Client: The target is the putative control protein C.MjaVP from Methanocaldococcus jannaschii. The site is mostly helical, with hydrophobic side chains bordered by polar and charged ones.

Target sequence: MSKSGNKNQNCPKCNNSPWIQRANNFIAQNQNVQTGTKEYYQVEAVKYLLNNGHCGIDCRAKISDIIKGINYPKNREAFQHEVLIPLKQYGIIATLVYPGRKGGVFIPCNNDEIKKVAKQVFKRIESELENLEGSATGVQNIKNLANSLKTTVHNLKNTI

Starting minibinder: MIDKEKAAEKVKEYMKEFGFSDRLRGSVVALVVLEEIQNNGLDVTILEFSDYVDEIEYILDNQ

Here is the predicted structure of the unmutated complex.
């Protein structure tokens, strides 16, 4: 397999993906946003990802590198709230998250990459409920609630 | 669709009432979000669930 960190820039699937199209449309629709607003930094973050080849799950950008690269003035938690979460809701980016580790940010190339992210989140939810079941010894109401929510976990949609 | 501020308050209530340690807060957030989805019949994807968790943790960190 190639050792190139920029394989996603040359991937035909990424070049024509719905996420790339939405990214370009988002930039075009927000050319005149006021500097310093959250919308301004959302646009700058999308430009950063495109310009630096962060398309594809294997070409993730570190959050700290994005923050520095766009001169975002607030902390990491504010960046996630004001910039990353809205961009995920707009269907432009995805993140890969690990317990105790920083997530990576990328523009997806295809639905298989989204499924990989969703599978990780799903397994984490199951682990979190199992932790509460084990820790709720003697607190039957929480144990019953955690167990009853496993059906809800399985009913969460895996698609975007 | 989820009232994230009320969810954050419910997380704090569960943590205090049932004596969960702070390292279990993330698990309690997940529980509360799932409870809200179930109780209100919400149509939420797995990735939207993850976003709700992150936003509620942001609220808890920045009270």
């Amino acid at each position: 397999m190639s050792k190139s960190g920029n394989k996603n820039q040359n991937c035909p699937k990424c070049n024509n993906s719905p996420w790339i199209q939405r990214a370009n449309n988002f930039i075009a629709q927000n050319q005149n946003v006021q500097t310093g607003t959250k919308e301004y930094y959302q646009v700058e973050a999308v430009k950063y990802l495109l310009n630096n080849g962060h398309c594809g799950i294997d070409c993730r950008a570190k959050i700290s590198d994005i923050i520095k690269g766009i001169n975002y003035p607030k902390n990491r938690e504010a960046f996630q709230h004001e910039v990353l979460i809205p961009l995920k809701q707009y269907g432009i980016i995805a993140t890969l998250v690990y317990p105790g580790r920083k997530g990576g940010v990328f523009i997806p190339c295809n639905n298989d990459e989204i499924k990989k992210v969703a599978k990780q989140v799903f397994k984490r939810i199951e682990s979190e409920l199992e932790n509460l079941e084990g820790s709720a010894t003697g607190v039957q109401n929480i144990k019953n609630l955690a167990n009853s929510l496993k059906t809800t976990v399985h009913n969460l949609k895996n698609t975007i | 669709m989820i009232d994230k501020e009320k969810a954050a308050e419910k997380v704090k209530e569960y943590m205090k009432e049932f004596g969960f340690s702070d390292r279990l807060r993330g698990s309690v957030v997940a529980l509360v979000v799932l409870e809200e989805i179930q109780n209100n019949g919400l149509d939420v994807t797995i990735l939207e669930f993850s976003d709700y968790v992150d936003e509620i943790e942001y609220i808890l960190d920045n009270q």

How do they meet?

Consultant: Binder helix 1 touches target V139 and I142, helix 2 runs from target E128 to T152, a loop passes target K157, and helix 3 stretches from target V121 toward H81. Positions up to 63 here are the binder's; higher numbers are the target's. All structures and outcomes are computed predictions, not measurements, so real binding may differ.

Client: What does F18Y/Q38V/D51E/E55M do?

Consultant: It is a predicted loss, and the start remains the baseline. Valine cannot keep Q38's hydrogen bond to target T152, and glutamate lengthens the side chain that formed a salt bridge with target K88. The variant cannot be placed reliably, so the cause is unresolved.

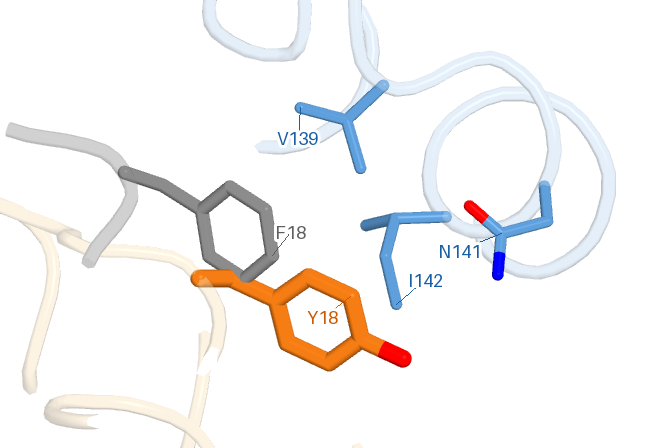
F18Y near target V139, N141 and I142, with the old side chain gray, the new one orange and target residues blue. The close-ups each come from a single predicted structure, whose polar contacts are dashed; the text counts only contacts that most of the models share.

Client: And I46A alone?

Consultant: That is expected to reduce affinity. I46, at the start of helix 3, rests against target A118, V121, F122, I125 and L156. With alanine, no dependable pose emerges, so in this sequence the larger side chain may help seat the binder.

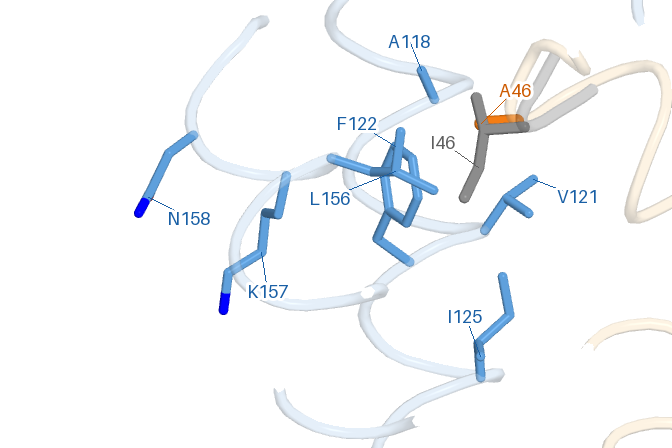
I46A among target A118, V121, F122, I125 and L156.

Client: What about S27N/I37D/L47F/N62D?

Consultant: It is less likely to bind, by the model, and its placement is uncertain. S27 had hydrogen-bonded to target E128, I37 touched T152, and L47 lay against V117 and A118, while N62 had no steady partner. Added charge or bulk at those contacts could be responsible.

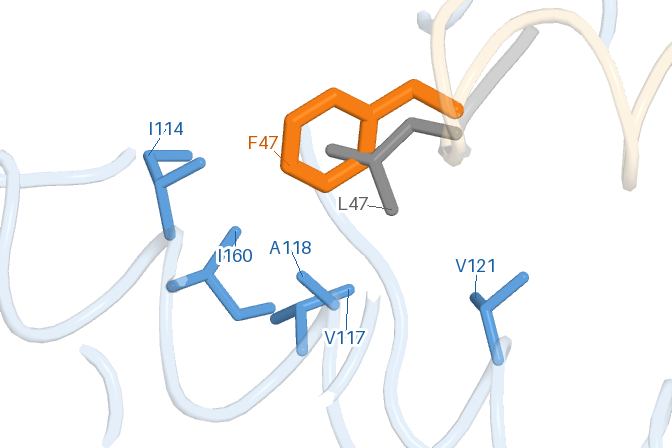
L47F beside target I114, V117 and A118.

Client: How does F18V/F20Q/L34V/E55F fare?

Consultant: Predicted affinity is about unchanged, so the baseline stays. Q20 gives up phenylalanine's contacts with target L132 and I142, while V34 keeps L149 and V153 and trades L129 for T152. New contacts from helix 1, Y14 with I142 and E17 with N141, may compensate.

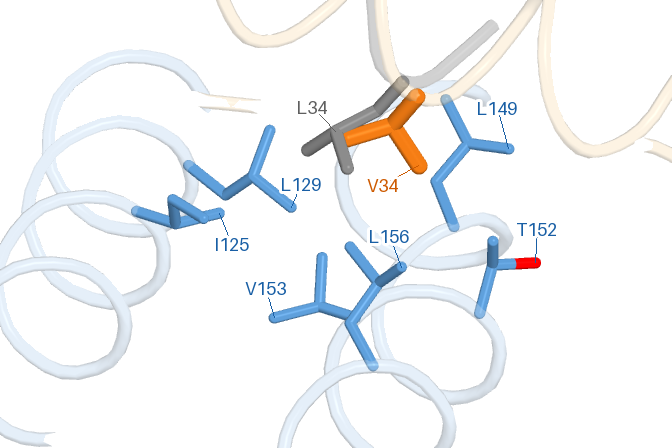
L34V with target L129, L149, T152 and V153.

Client: And F18Y/G26S/D51V?

Consultant: This is about as likely to bind, by the model, and is not kept. Y18 retains target I142, and S26 only grazes R124. V51 exchanges the salt bridge to target K88 for packing against K88 and Q89, suggesting that this charge pair is replaceable.

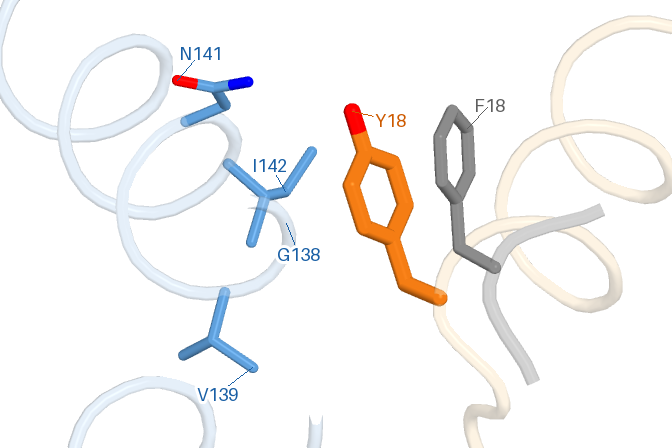
F18Y beside target G138, V139, N141 and I142.

Client: What happens with V28A?

Consultant: A predicted loss. V28, on helix 2, only brushes target L132, yet the alanine variant has no convincing pose. The contacts do not explain this; valine might support the binder's own fold.

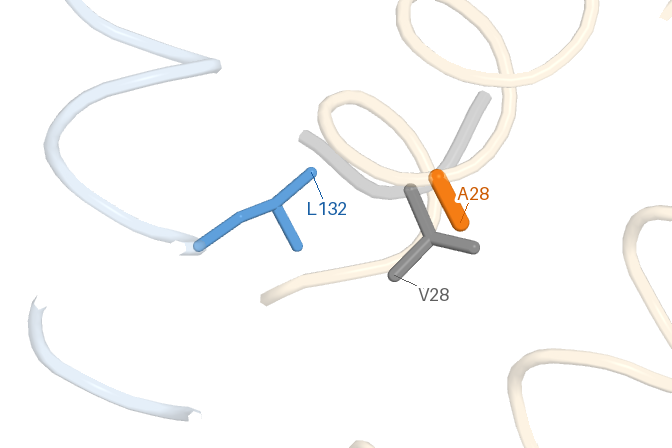
V28A near target L132.

Client: And S27L?

Consultant: It is expected to reduce affinity. Serine fits against target E128 and L132 and hydrogen-bonds to E128, whereas the leucine variant has no reliable placement. Since asparagine also appeared in a losing variant, a small hydroxyl side chain probably suits this spot.

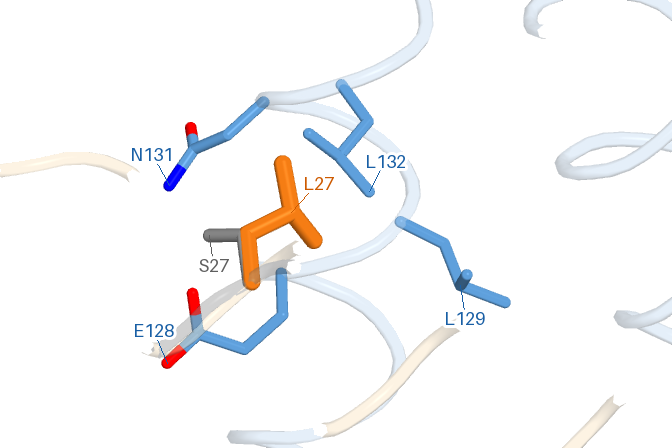
S27L laid onto the earlier design's pose, near target E128, N131 and L132.

Client: What does F18Y/L24E/A30T give?

Consultant: A predicted gain, and it becomes the baseline. Y18 keeps target V139 and I142 and adds N141. L24 hardly reached the polar N131 and S135, whereas E24 hydrogen-bonds to S135. T30 adds I125 to alanine's contact with E128, and the unchanged S27 gains bonds to N131 and the E128 backbone. Helix 2 seems better matched to this partly polar surface, though no mutation can be credited alone.

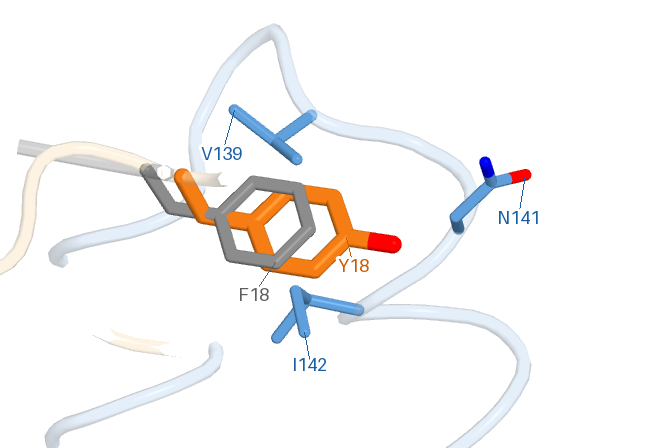
F18Y with target V139, N141 and I142.

Client: From there, what about V29M/Q38R/D51V/D61K?

Consultant: It is more likely to bind, by the model, and all four carry forward. R38 loses glutamine's bond to target T152 but adds one to the S148 side chain, still lying against L149. V51 swaps the K88 salt bridge for contact with Q89. K61 now reaches target E77, where a positive charge plausibly suits better than aspartate. M29 makes no steady target contact.

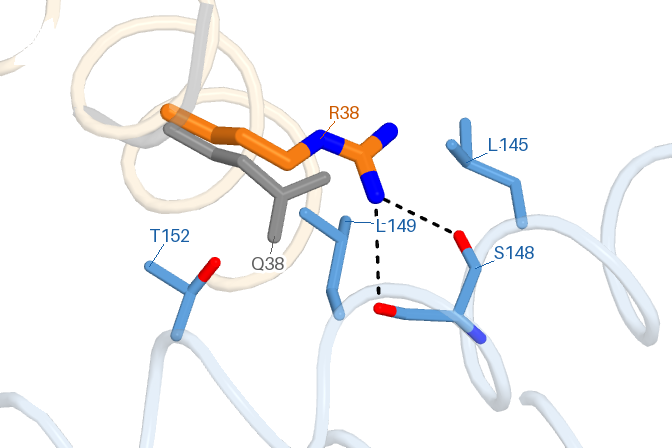
Q38R near target L145, S148, L149 and T152.

Client: And Y18F/F20A/E24L/T30A?

Consultant: That is a large predicted loss. A20 abandons the loop phenylalanine's packing on target L132 and I142, and A30 loses I125. Three mutations undo an earlier favorable set, and F20Q was tolerated in another combination, so F20A cannot take all the blame.

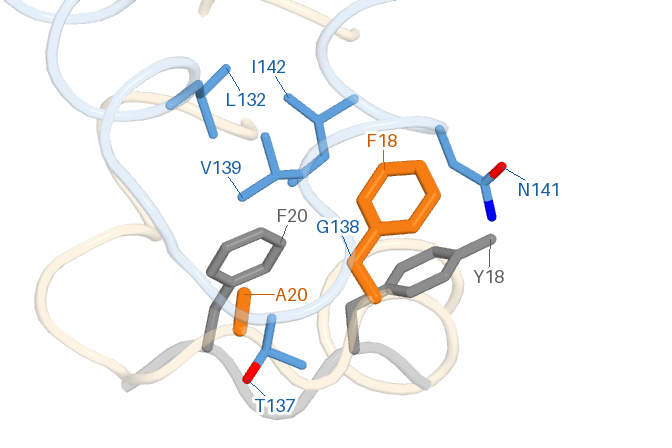
Y18F/F20A with target L132, V139, N141 and I142.

Client: How about V28I/L34G/E35R?

Consultant: It is expected to reduce affinity. L34 sat among target L129, L149, T152 and V153, while glycine scarcely reaches L149. I28 gains L132 and R35 keeps L145. A likely cost is that glycine leaves a hydrophobic patch uncovered and loosens helix 2.

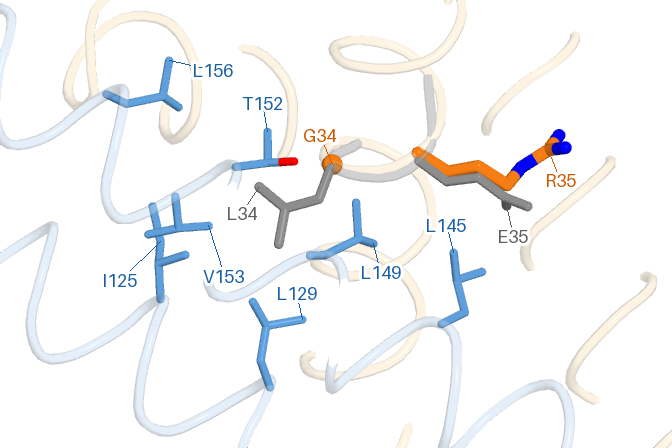
L34G/E35R near target L129, L145, L149 and V153.

Client: What does D43K do alone?

Consultant: Little change in affinity is predicted, and D43 stays. The binder loop loses its salt bridge to target K157 and V44's backbone bond there, while I46 gains a backbone bond to T159. That salt bridge appears dispensable here.

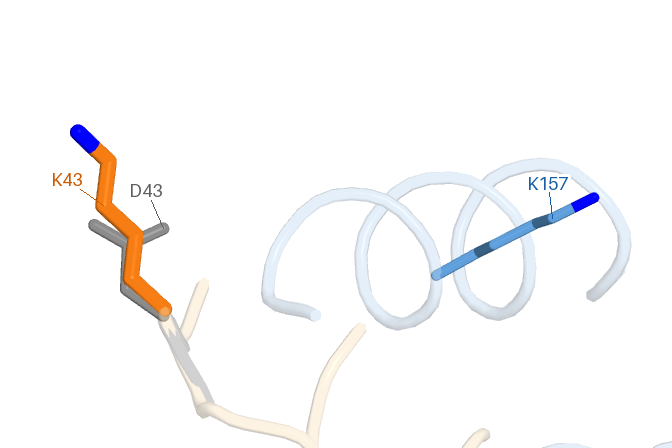
D43K beside target K157.

Client: And L47I/D54V/Y58L?

Consultant: The variant is far less likely to bind, by the model, with no trustworthy pose. Along helix 3, L47 had touched target V117, A118 and T159, D54 paired with K88, and Y58 lay against E77 and H81. Shape, charge and an aromatic ring change together, so their effects cannot be separated.

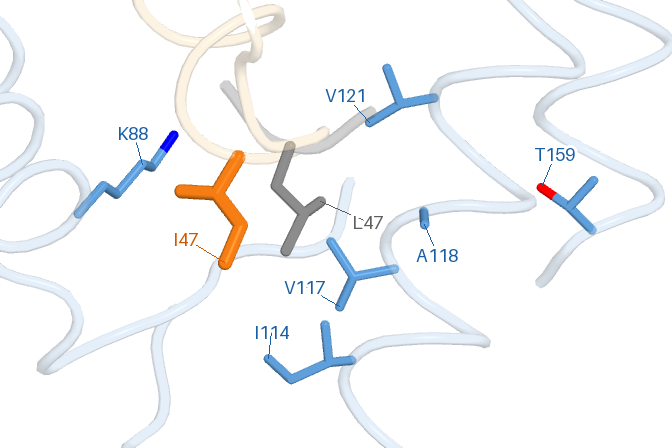
L47I near target V117, A118 and T159.

Client: What about I46A on the present baseline?

Consultant: Here it is expected to enhance affinity, and it is kept. A46 loses target L156 but retains A118, V121, F122 and the backbone bond to K157, while neighboring L47 gains I114. The same mutation was unfavorable at the start. Perhaps the intervening mutations hold the binder well enough for a smaller residue to let helix 3 settle.

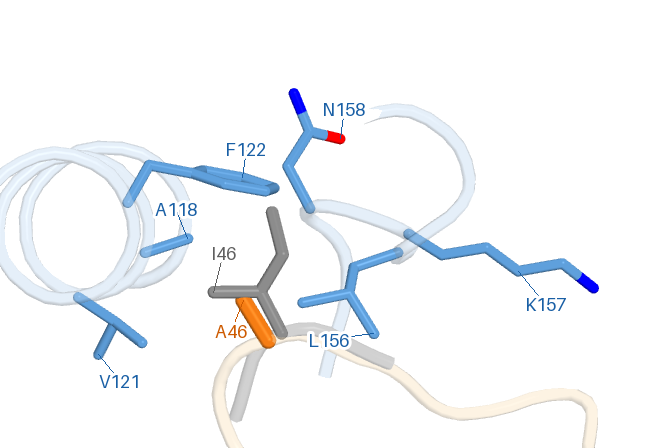
I46A with target A118, V121, F122 and K157.

Client: How does L34M/L47F/E55D compare?

Consultant: It brings a large predicted loss. M34 reaches target I125 and L156 but leaves L129, and F47 gains A94 but leaves A118. The shorter D55 loses glutamate's hydrogen bond to Q89. Binder I37, F49 and S50 also lose packing, suggesting that the new side chains disturb the surrounding fit.

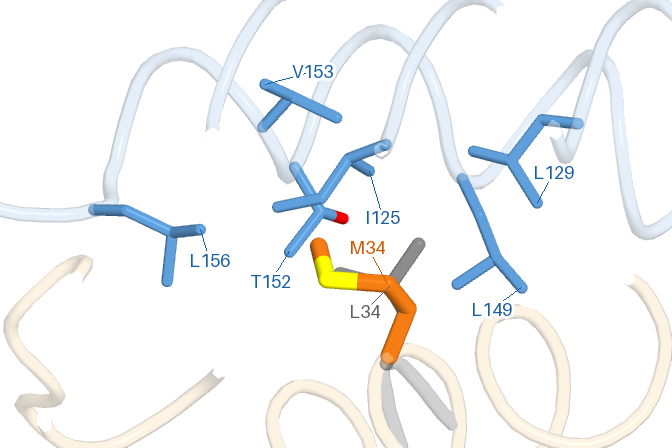
L34M among target I125, L129, L149, V153 and L156.

Client: And Y18S/L47E/E55A?

Consultant: That is expected to reduce affinity sharply, and no clear pose emerges. Serine removes the ring lying on target V139 and I142, and alanine cannot bond to Q89. E47 would bring a charge against the nonpolar I114, V117 and A118. Any of these could contribute.

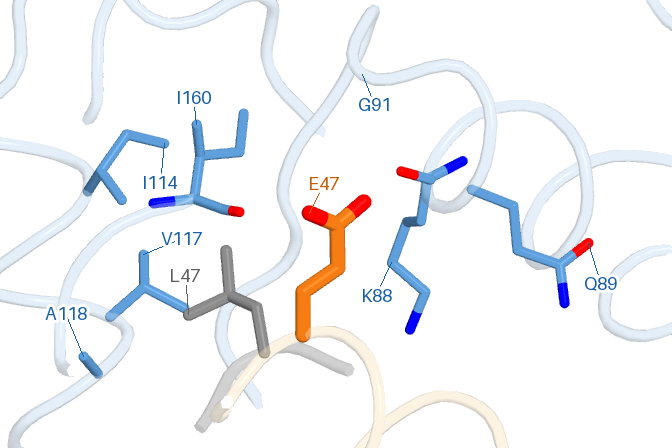
L47E laid onto the earlier design's pose, near target I114, V117 and A118.

Client: What about D43K/S50A/V51N/E55I?

Consultant: It is much less likely to bind, by the model. A50 keeps target V121 and N51 bonds to K88, but I55 loses the bond to Q89. Target K157 loses both its salt bridge and its backbone bonds to V44 and A46. Because D43K alone was neutral earlier, the wider release of the loop or the helix 3 changes probably matter more than that charge pair.

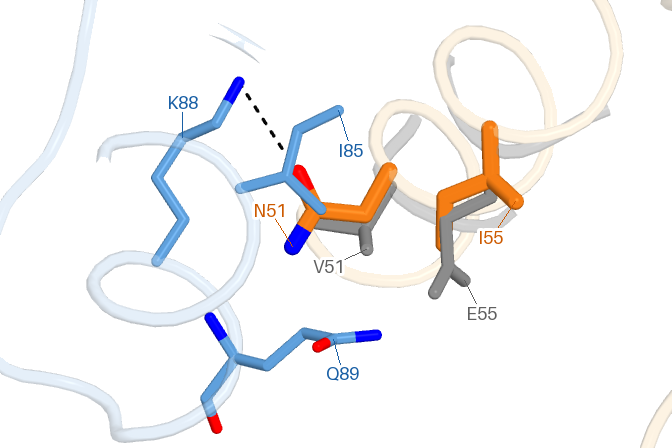
V51N/E55I beside target I85, K88 and Q89.

Client: And I2L/G26S/N39D?

Consultant: This is a predicted gain and the new baseline. G26 only skimmed target E128, while serine hydrogen-bonds to it and may also steady helix 2. Positions 2 and 39 have no steady target contact before or after. The new bond is a plausible cause, but G26S is not isolated, and it made no such bond in the earlier neutral variant.

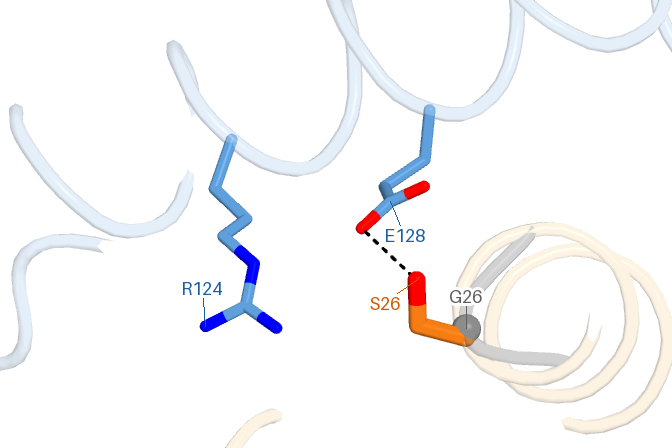
G26S near target R124 and E128.

Client: What does R38I/V44I/L47I do?

Consultant: It is expected to reduce affinity greatly. I38 keeps target L149 but cannot hydrogen-bond to S148. I44 keeps its backbone bond to K157 but loses L156, and I47 loses A118. Hydrophobic character alone seems insufficient when side-chain shape changes.

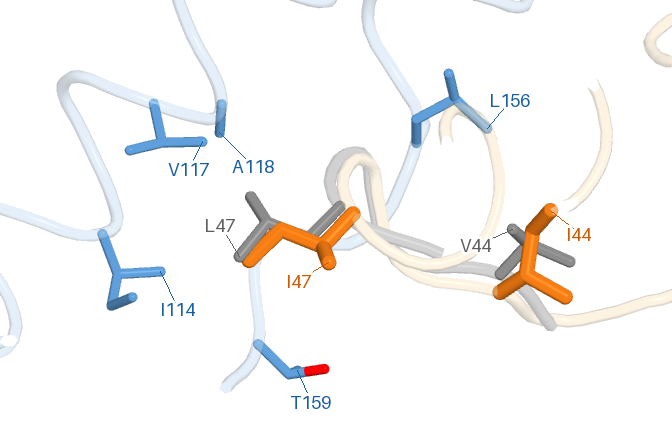
V44I/L47I with target I114, V117, A118 and L156.

Client: Which design comes out best overall?

Consultant: The one carrying I2L/F18Y/L24E/G26S/V29M/A30T/Q38R/N39D/I46A/D51V/D61K. By the model, it is far more likely to bind than the start, and its interface is predicted with confidence.

Final sequence: MLDKEKAAEKVKEYMKEYGFSDRERSSVMTLVVLEEIRDNGLDVTALEFSVYVDEIEYILKNQ

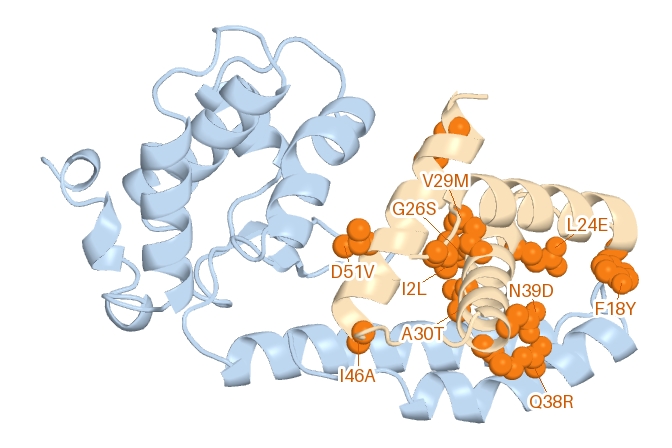
The final complex, with the target pale blue, the binder pale orange and side chains that differ from the start as orange spheres.

Client: So what does this target want from a binder?

Consultant: The predictions favor closely fitted hydrophobic packing. That means aromatic Y18 and F20 around target I142, L31 and L34 against the surface around L149, and leucine at 47 against I114, V117 and A118. Alanine is favored at 46, but only in the improved background.

Around that packing, they favor polar partners: small S26 and S27 for target E128, T30 beside I125 and E128, E24 for S135, R38 for S148, D54 for K88 and E55 for Q89. The backbone at 44 and 46 bonds to target K157, and Y58 and K61 cover E77.

They disfavor bulk at 27, alanine at 28 and glycine at 34. Every variant replacing L47 is also a predicted loss, though always alongside other mutations. Most of these preferences come from combined mutations, so each may depend on the rest of the binder.